A protein surface that mixes acidic and basic side chains with a few exposed nonpolar groups poses a problem of balance: a binder must cover the nonpolar atoms while giving each charge it buries a partner in place of water. The site considered here is such a surface, a mostly helical patch on a thioredoxin-dependent peroxiredoxin from Agaricomycetes, and the binder is an antibody Fv. All structures and outcomes below come from model predictions, and none from experiment.

Target sequence: MAPQHPLIDKPAPSFSIPDSNGELFRFPPEKEGKPVQKPIALFFYPESGTYGCTREACQFRDALVENDIYKRSDVLVVGVSSDPVEKQNAFVEKYKLSYPVLSDTDHAVHKAYQIGRGMLGLTDARITFVIDRNGIVK

Starting Fv sequence: VH: EVQLEQSGAELMKPGASVKISCKATGYDITKLPVEWIKQRPGHSLEWIGEINPKKGKTYYNEKVKGKVTFTADASSNTAYMQLSSLTSEDSAVYYCARMAGMGLYWGQGTTLTVSS VL: DIELTQSPATLSVTPGDSVSLSCRASQSIDGDLHWYQQKSHESPRLLIKYDDERVSGIPSRFSGSGSGTDFTLSINSVETEDFGVYFCQQNEDDPMTFGGGTKLDIK

This is the structural model for those sequences.
């Protein structure tokens, strides 16, 4: 059995980084000063615009429209990569992504979530965190 | 099939204007942009442009500059395309569509005939 | 704009024949080439997305292949419901564009 990620059953780390429009996105998102109480799919991916990353991003977009579980649970989807804001904007616009796509150019969020690296440390690992309504990583 | 329902066929005179509707059913139209595509016999299909109904942001193909206007009404879950100053070149089937995977899911089409 | 050229324009076949339809792009396309079927008086139906991924519910006799500038839609053992027009579409570069189509006719 593969090792469990260290954040399982722990509070999801907070952060604030730019979205695809260059505006700071606070995680966990808040409404009227209180964290939203919605399940969150926070997915990290290596690079905007590549086939696998694009397919994954489109699958989340479609699930928010078509998947009964996503619709009933009112899940929030948030994507993160180390691409610059301009690249995230182009990615979101081209594939009509309906959720925030964030730019972690300094790798601060990747570090906080202990995201591994690919071969030779040149790419970031692909991982999705499911965060419950109480902000706990599952 | 059941998710994008367009208004019926139109027979128009040159110089007139027409408004074609595209009603989303089974999902919230503000969740995805609406694409518009023109199909004319003997010609390749042509992307006309898109509207993001959430903010009303529009993008038009440069080839249709000044010909079309997109609007949307979130409360009725409907997007609209208005064509102005109609000519016989505007006779076509017009589709609304949305992204599905990396391709498009299409409405049933609206036939526009411009007859002098 | 990326221009898509489809060939042949028309293909007349008997049910049971196997066929290949060509789509050639004016620029290289990296995975953003899609195939549609359009029957008479119907809206287009997505068959193959992202070059070679068959959409759920599409019969296995349909397959997509190719890369770069040369793409092929293959239909093994054509059935009577397969007659219609087939066209390719790219979303690699704005604006999205479509091929002129290949009409698959009964012989």
């Amino acid at each position: 059995m593969a090792p469990q990620h260290p954040l399982i059953d722990k509070p999801a780390p907070s952060f604030s980084i730019p979205d695809s429009n260059g505006e700071l996105f606070r995680f966990p998102p808040e409404k009227e000063g209180k964290p939203v109480q919605k399940p969150i799919a926070l997915f990290f991916y290596p690079e905007s615009g590549t086939y696998g990353c694009t397919r994954e991003a489109c699958q989340f977009r479609d699930a928010l429209v078509e998947n009964d579980i996503y619709k009933r649970s009112d899940v929030l989807v948030v994507g993160v990569s180390s691409d610059p804001v301009e690249k995230q904007n182009a990615f979101v616009e081209k594939y009509k992504l309906s959720y925030p796509v964030l730019s972690d150019t300094d790798h601060a969020v990747h570090k906080a979530y202990q995201i591994g690296r690919g071969m030779l440390g040149l790419t970031d690992a692909r991982i999705t965190f499911v965060i419950d309504r109480n902000g706990i990583v599952k | 099939e059941v998710q994008l329902e367009q208004s019926g066929a139109e027979l128009m005179k040159p110089g007139a204007s027409v408004k074609i509707s595209c009603k989303a059913t089974g999902y919230d139209i503000t969740k995805l942009p609406v694409e518009w595509i023109k199909q004319r016999p003997g010609h390749s299909l042509e992307w006309i442009g898109e509207i993001n109904p959430k903010k009303g942001k529009t993008y038009y193909n440069e080839k249709v500059k000044g010909k079309v206007t997109f609007t949307a009404d979130a409360s009725s879950n409907t997007a609209y395309m208005q064509l102005s100053s109609l000519t016989s070149e505007d006779s076509a089937v017009y589709y609304c569509a949305r992204m599905a995977g990396m391709g498009l899911y299409w409405g049933q089409g609206t036939t526009l005939t411009v007859s002098s | 704009d990326i221009e898509l050229t489809q060939s042949p324009a028309t293909l007349s076949v008997t049910p049971g024949d196997s066929v290949s339809l060509s789509c050639r792009a004016s620029q290289s396309i990296d995975g953003d080439l899609h195939w549609y079927q359009q029957k008479s008086h119907e809206s287009p139906r997505l068959l193959i997305k992202y070059d070679d991924e068959r959409v759920s519910g599409i019969p296995s006799r349909f397959s997509g292949s190719g890369s770069g500038t040369d793409f092929t839609l293959s239909i093994n053992s054509v059935e009577t419901e397969d007659f219609g027009v087939y066209f390719c579409q790219q979303n690699e570069d704005d604006p999205m564009t479509f091929g002129g189509g290949t009409k698959l006719d009964i012989k």

Residues are numbered sequentially along each chain, not by an antibody convention. Binder residues are marked heavy-chain or light-chain. Each trial modifies the parent sequence, meaning the best design up to that point.

Trial 1 makes heavy-chain M99E/M102K. The first methionine rests against target K96, and the second against target T54 and Y95. Predicted affinity is far lower than that of the parent sequence, and the variant cannot be placed reliably on the target. Burying two new charges is a plausible cause, although their effects cannot be separated.

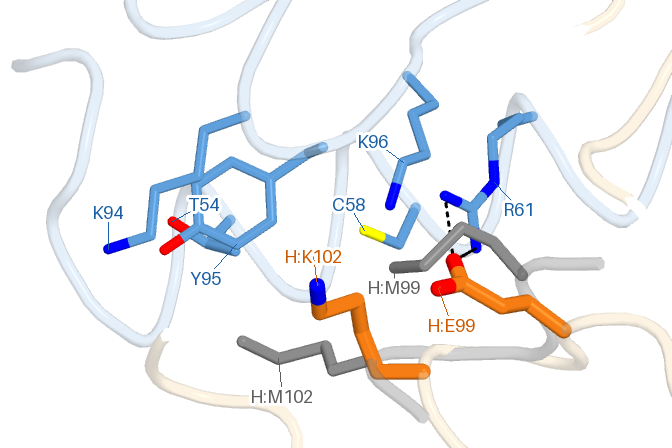
Heavy-chain M99E/M102K near target T54, Y95 and K96, with old side chains in gray, new ones in orange and target residues in blue. In every panel, a dashed line is a polar contact in that particular model; the discussion ignores those that don't recur across predictions.

Trial 2 makes heavy-chain L32Y/G101A. The leucine lies against target R61 and V65, while the glycine backbone hydrogen-bonds to target R61 and D62. The pair is a large setback for predicted binding, leaving no dependable model of the complex. Both substitutions add bulk near target R61, and either could cause crowding.

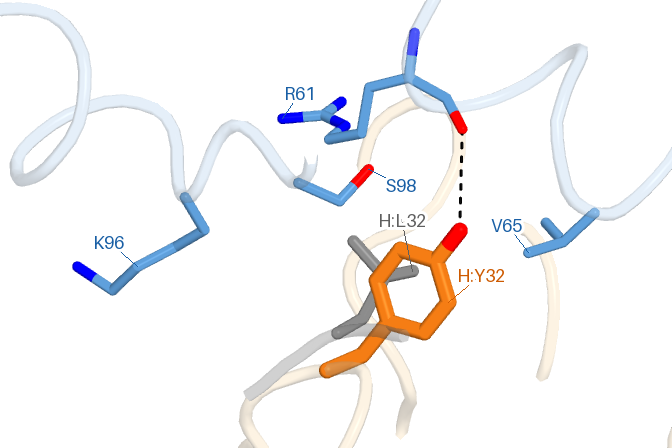
Heavy-chain L32Y with target R61, V65, K96 and S98.

Trial 3 combines heavy-chain G101A, at the glycine that bonds to target R61 and D62, with light-chain D32P. The aspartate forms a salt bridge with target K94 and both hydrogen-bonds to and leans on target Y95. Once these are introduced, the modelled interaction weakens greatly and its geometry becomes uncertain. Proline cannot supply the aspartate's polar contacts, but the alanine may also be responsible.

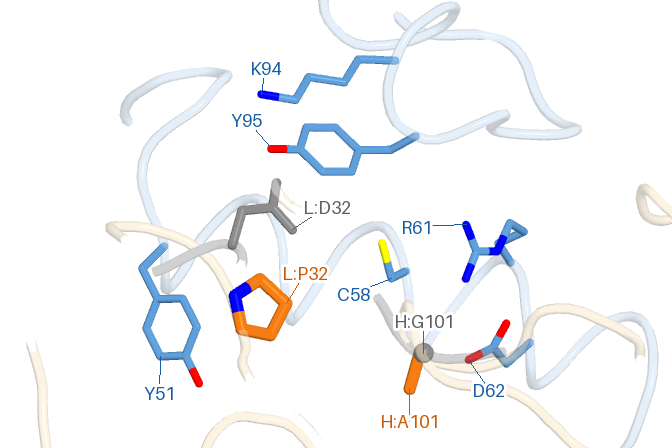
Heavy-chain G101A and light-chain D32P with target R61, D62, K94 and Y95.

Trial 4 pairs heavy-chain E50K with light-chain E92Y. The first glutamate forms a salt bridge with target K96, and the backbone of the second hydrogen-bonds to target K94. The combination impairs predicted binding, and no trustworthy arrangement emerges. Reversing a charge beside target K96 probably turns attraction into repulsion, though the tyrosine may contribute.

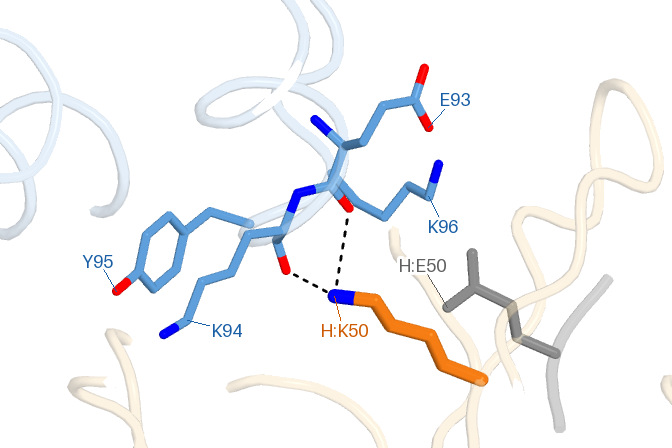
Heavy-chain E50K with target E93, K94, Y95 and K96.

Trial 5 makes heavy-chain M99L, replacing the CDR-H3 methionine that contacts target K96. The variant is predicted to be a stronger binder and becomes the parent sequence. Leucine keeps that contact and also reaches target R61, suggesting that a branched nonpolar group fits well against the aliphatic stems of both basic residues. The gain comes despite two lost contacts, that of heavy-chain M102 with target T54 and the backbone hydrogen bond from light-chain N91 to target K94.

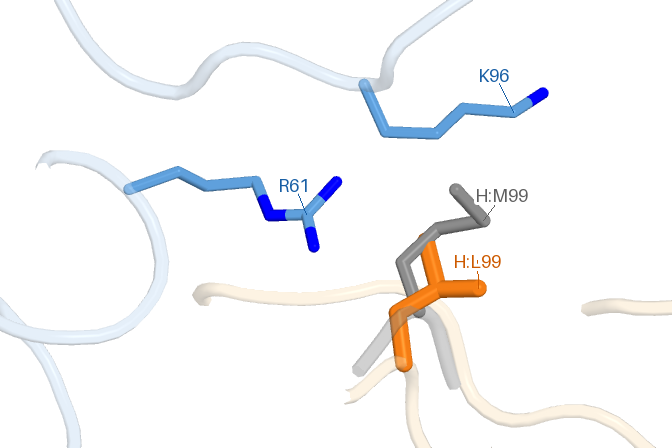
Heavy-chain M99L with target R61 and K96.

Trial 6 makes heavy-chain G101Y, at the glycine whose backbone engages target R61 and D62. Computed affinity is far lower than that of the parent sequence, and the model finds no convincing bound structure. The loop probably approaches the helix too closely to leave room for an aromatic ring.

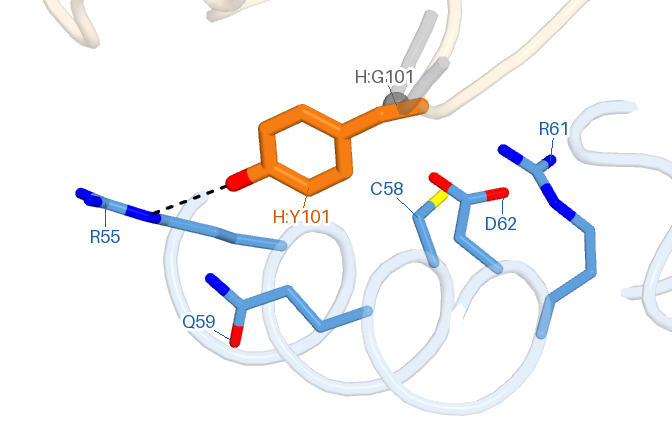
Heavy-chain G101Y with target R55, C58, R61 and D62.

Trial 7 joins heavy-chain L32R to light-chain E53N. The leucine covers target R61 and V65, and the glutamate forms a salt bridge with target R55. Predicted affinity falls far below that of the parent sequence, and the new contacts cannot be assigned. Placing arginine beside target R61 and removing the counter-charge for target R55 could each be costly.

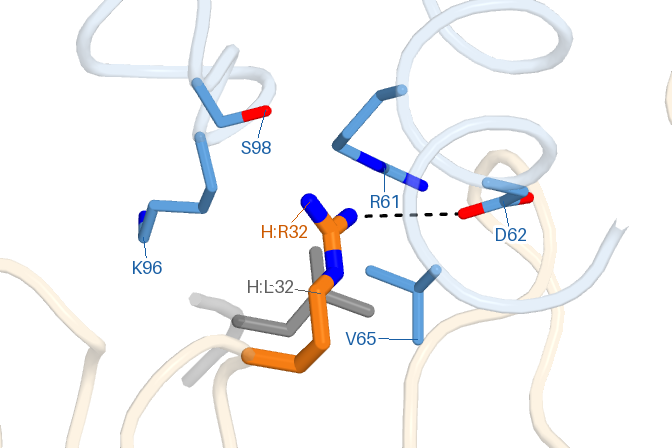
Heavy-chain L32R with target R61, D62 and V65.

Trial 8 makes heavy-chain P33Y/E35Y in CDR-H1. The proline sits against target K96, whereas the glutamate has no consistent contact with the target. The pair improves predicted binding and is carried into the parent sequence. Heavy-chain Y33 lies against target K96, and heavy-chain Y35 only grazes it. Aromatic rings may cover the lysine's hydrocarbon stem more fully, but neither substitution can be credited alone.

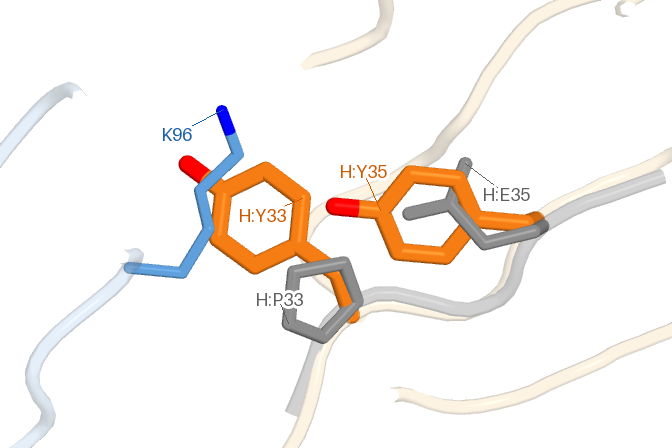
Heavy-chain P33Y/E35Y with target K96.

Trial 9 makes light-chain D32E/Y50N. In the current parent sequence, the aspartate only brushes target Y95, while the tyrosine rests on target R55 and hydrogen-bonds to it through the backbone. With both substitutions in place, the modelled interaction weakens. The glutamate gains a hydrogen bond and closer contact with target Y95, and the asparagine meets target Y51. These contacts apparently do not repay the loss of those with target R55.

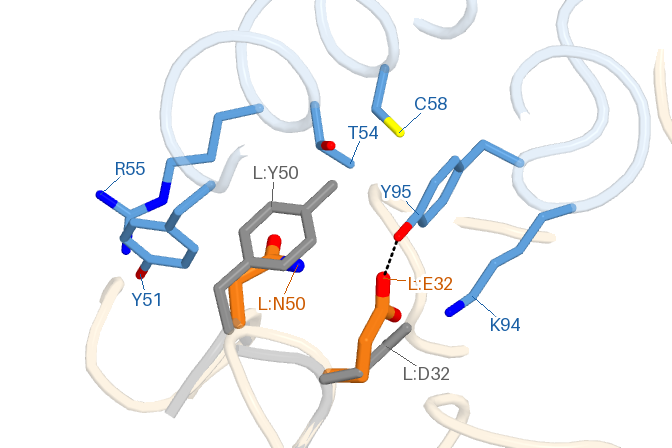
Light-chain D32E/Y50N with target Y51, R55, K94 and Y95.

Trial 10 makes light-chain Y50D, changing only the tyrosine that lies on target R55. The substitution is informative because it impairs predicted binding by itself. The aspartate makes a backbone hydrogen bond to target Y51 and does not pair with the arginine. A broad ring therefore seems to suit target R55 better than a short acid at this position.

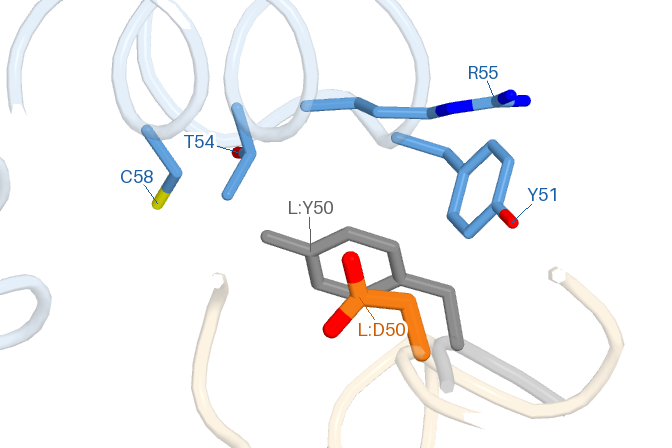
Light-chain Y50D with target Y51, T54, R55 and C58.

Trial 11 makes heavy-chain L32R/G101M, altering the leucine over target R61 and V65 and the glycine bonded to target R61 and D62. The variant is expected to be a much weaker binder than the parent sequence, and its placement is unresolved. Repulsion from the new arginine, crowding by the methionine, or both could account for this.

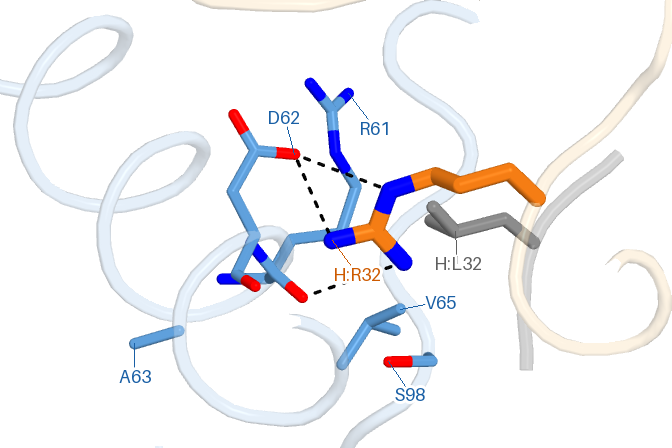
Heavy-chain L32R with target R61, D62, A63 and V65.

Trial 12 makes heavy-chain A100Y, at an alanine in marginal contact with target R61 and D62. Predicted affinity appears about the same, and the parent sequence is retained. The tyrosine settles against target E66. This position evidently has room for a large side chain, although the added contact brings no clear benefit.

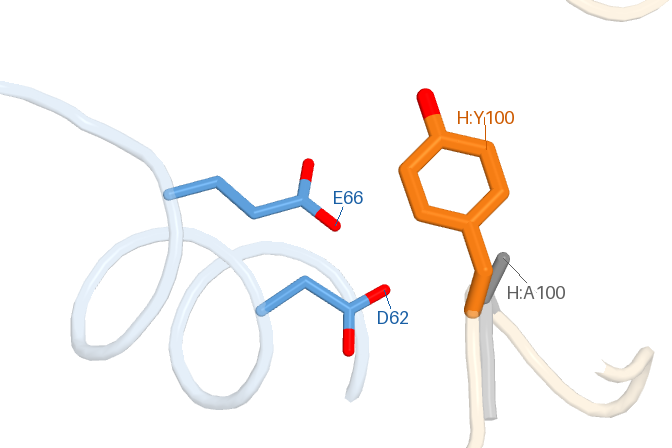
Heavy-chain A100Y with target D62 and E66.

Trial 13 makes heavy-chain L32Y/G101L. The original leucine touches target R61 and V65, and the glycine supplies backbone hydrogen bonds to target R61 and D62. Computed affinity is far lower than for the parent sequence, with no reliable bound geometry. A side chain in place of the glycine probably forces the loop off the helix, while the tyrosine's share remains unknown.

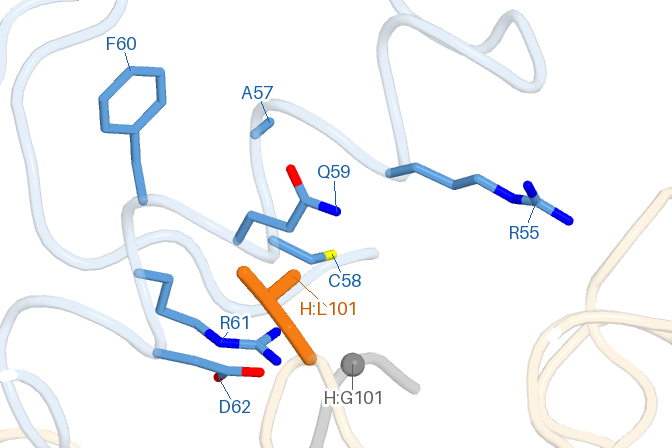
Heavy-chain G101L, superimposed on the pose of the parent sequence, with target C58, Q59, R61 and D62.

Trial 14 makes heavy-chain M102Q, where the methionine now contacts target C58 and Y95. The change is roughly neutral for predicted binding and is not carried forward. Glutamine stays against target Y95 but loses target C58. Its similar length may preserve the more useful part of the contact despite its greater polarity.

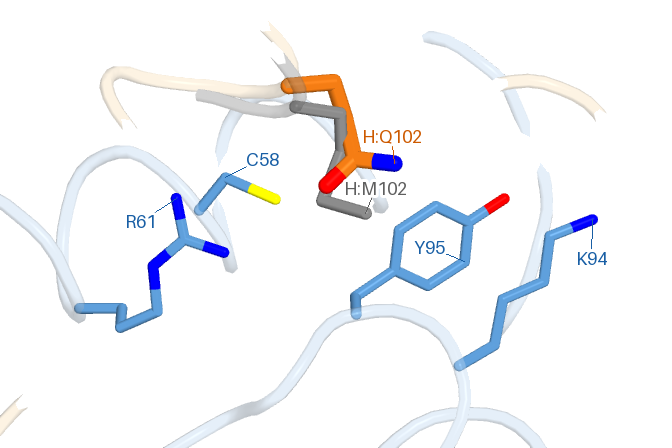
Heavy-chain M102Q with target C58, R61, K94 and Y95.

Trial 15 makes light-chain Y50Q/N91K. The tyrosine engages target R55, and the asparagine has no persistent partner on the target. Once the pair is introduced, the predicted interaction weakens. The glutamine contacts target Y51, the lysine hydrogen-bonds to the backbone of target K94, and light-chain D32 regains its salt bridge with that residue. As with the other replacements of this tyrosine, losing the ring against target R55 may outweigh the new contacts.

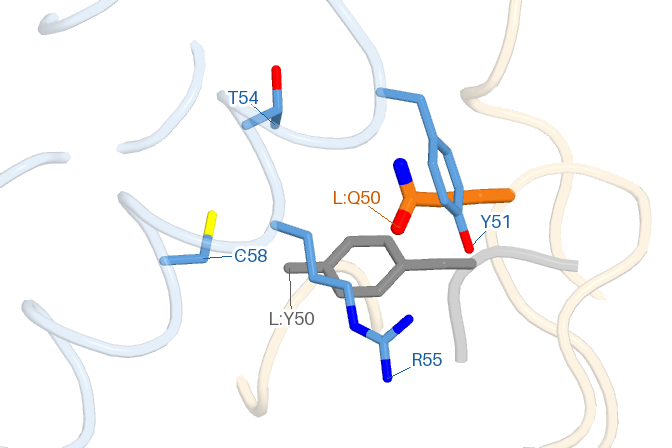
Light-chain Y50Q with target Y51, T54, R55 and C58.

Trial 16 makes heavy-chain G101V, at the glycine hydrogen-bonded to target R61 and D62. The substitution merits attention because even this modest side chain severely impairs predicted binding, leaving no well-defined complex. As for every replacement tried here, the likely explanation is a lack of space or a backbone conformation that favors glycine.

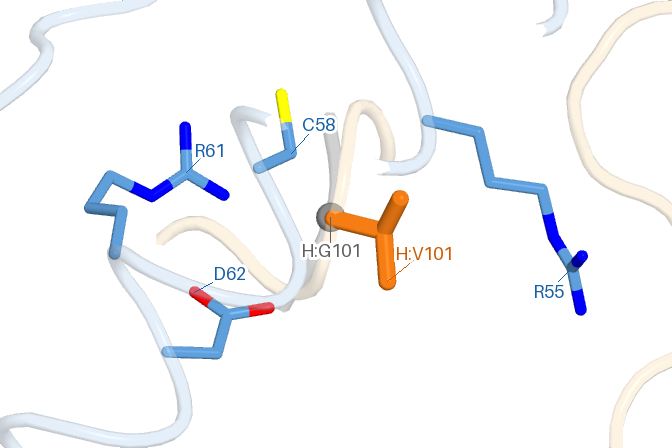
Heavy-chain G101V with target R55, C58, R61 and D62.

Trial 17 makes heavy-chain K31L/A100H. The lysine lies against target V65, and the alanine lightly touches target R61 and D62. The variant is predicted to be a stronger binder and becomes the parent sequence. Leucine keeps the contact with target V65, and histidine hydrogen-bonds to target E66. A nonpolar partner for valine and a hydrogen-bond donor for glutamate are both plausible gains, but their contributions are not separated.

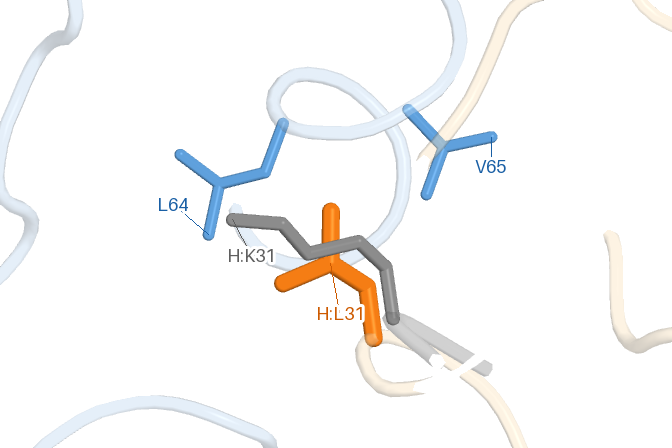
Heavy-chain K31L with target L64 and V65.

The best design overall carries heavy-chain K31L/P33Y/E35Y/M99L/A100H with an unchanged light chain. It is predicted to bind far better than the starting Fv, and its interface is modelled with confidence.

Final Fv sequence: VH: EVQLEQSGAELMKPGASVKISCKATGYDITLLYVYWIKQRPGHSLEWIGEINPKKGKTYYNEKVKGKVTFTADASSNTAYMQLSSLTSEDSAVYYCARLHGMGLYWGQGTTLTVSS VL: DIELTQSPATLSVTPGDSVSLSCRASQSIDGDLHWYQQKSHESPRLLIKYDDERVSGIPSRFSGSGSGTDFTLSINSVETEDFGVYFCQQNEDDPMTFGGGTKLDIK

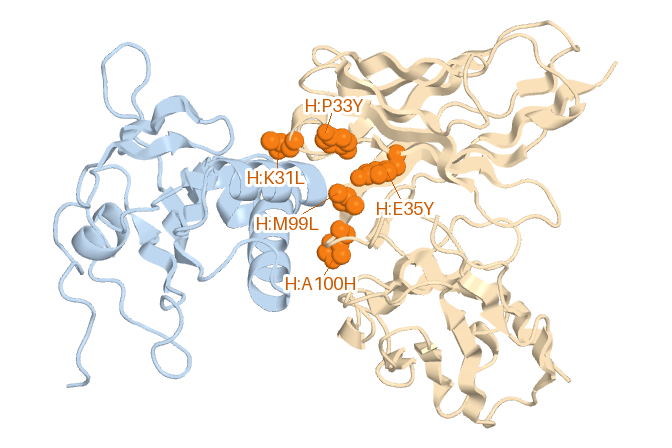
The whole final complex, with the target in pale blue, the binder in pale orange and the side chains that differ from the start as orange spheres.

The predictions favor a binder that brings its CDR-H3 backbone directly against target R61 and D62, with glycine at heavy-chain position 101. Around this point they favor nonpolar and aromatic cover: heavy-chain Y27, L31 and L32 on target V65, heavy-chain L32 and L99 on target R61, and heavy-chain Y33 and L99 on target K96. Among the retained substitutions, only heavy-chain M99L shows a predicted benefit in isolation. Heavy-chain position 100 accepts a ring directed toward target E66, and heavy-chain position 102 accepts methionine or glutamine, both long and uncharged, against target Y95.

The favored design also gives the surrounding charges partners. Salt bridges join heavy-chain E50 to target K96, heavy-chain R98 to target E66, and light-chain E53 to target R55, on which light-chain Y50 also rests. The backbones of heavy-chain G26 and light-chain E92 hydrogen-bond to target K71 and K94, respectively.

The predictions argue most clearly against adding a side chain at heavy-chain position 101 and against exchanging light-chain Y50 for a smaller polar residue. On the weaker evidence of paired substitutions, they also discourage arginine or tyrosine at heavy-chain position 32, charges at heavy-chain positions 99 and 102, and removal of the glutamates that form salt bridges with target K96 and R55.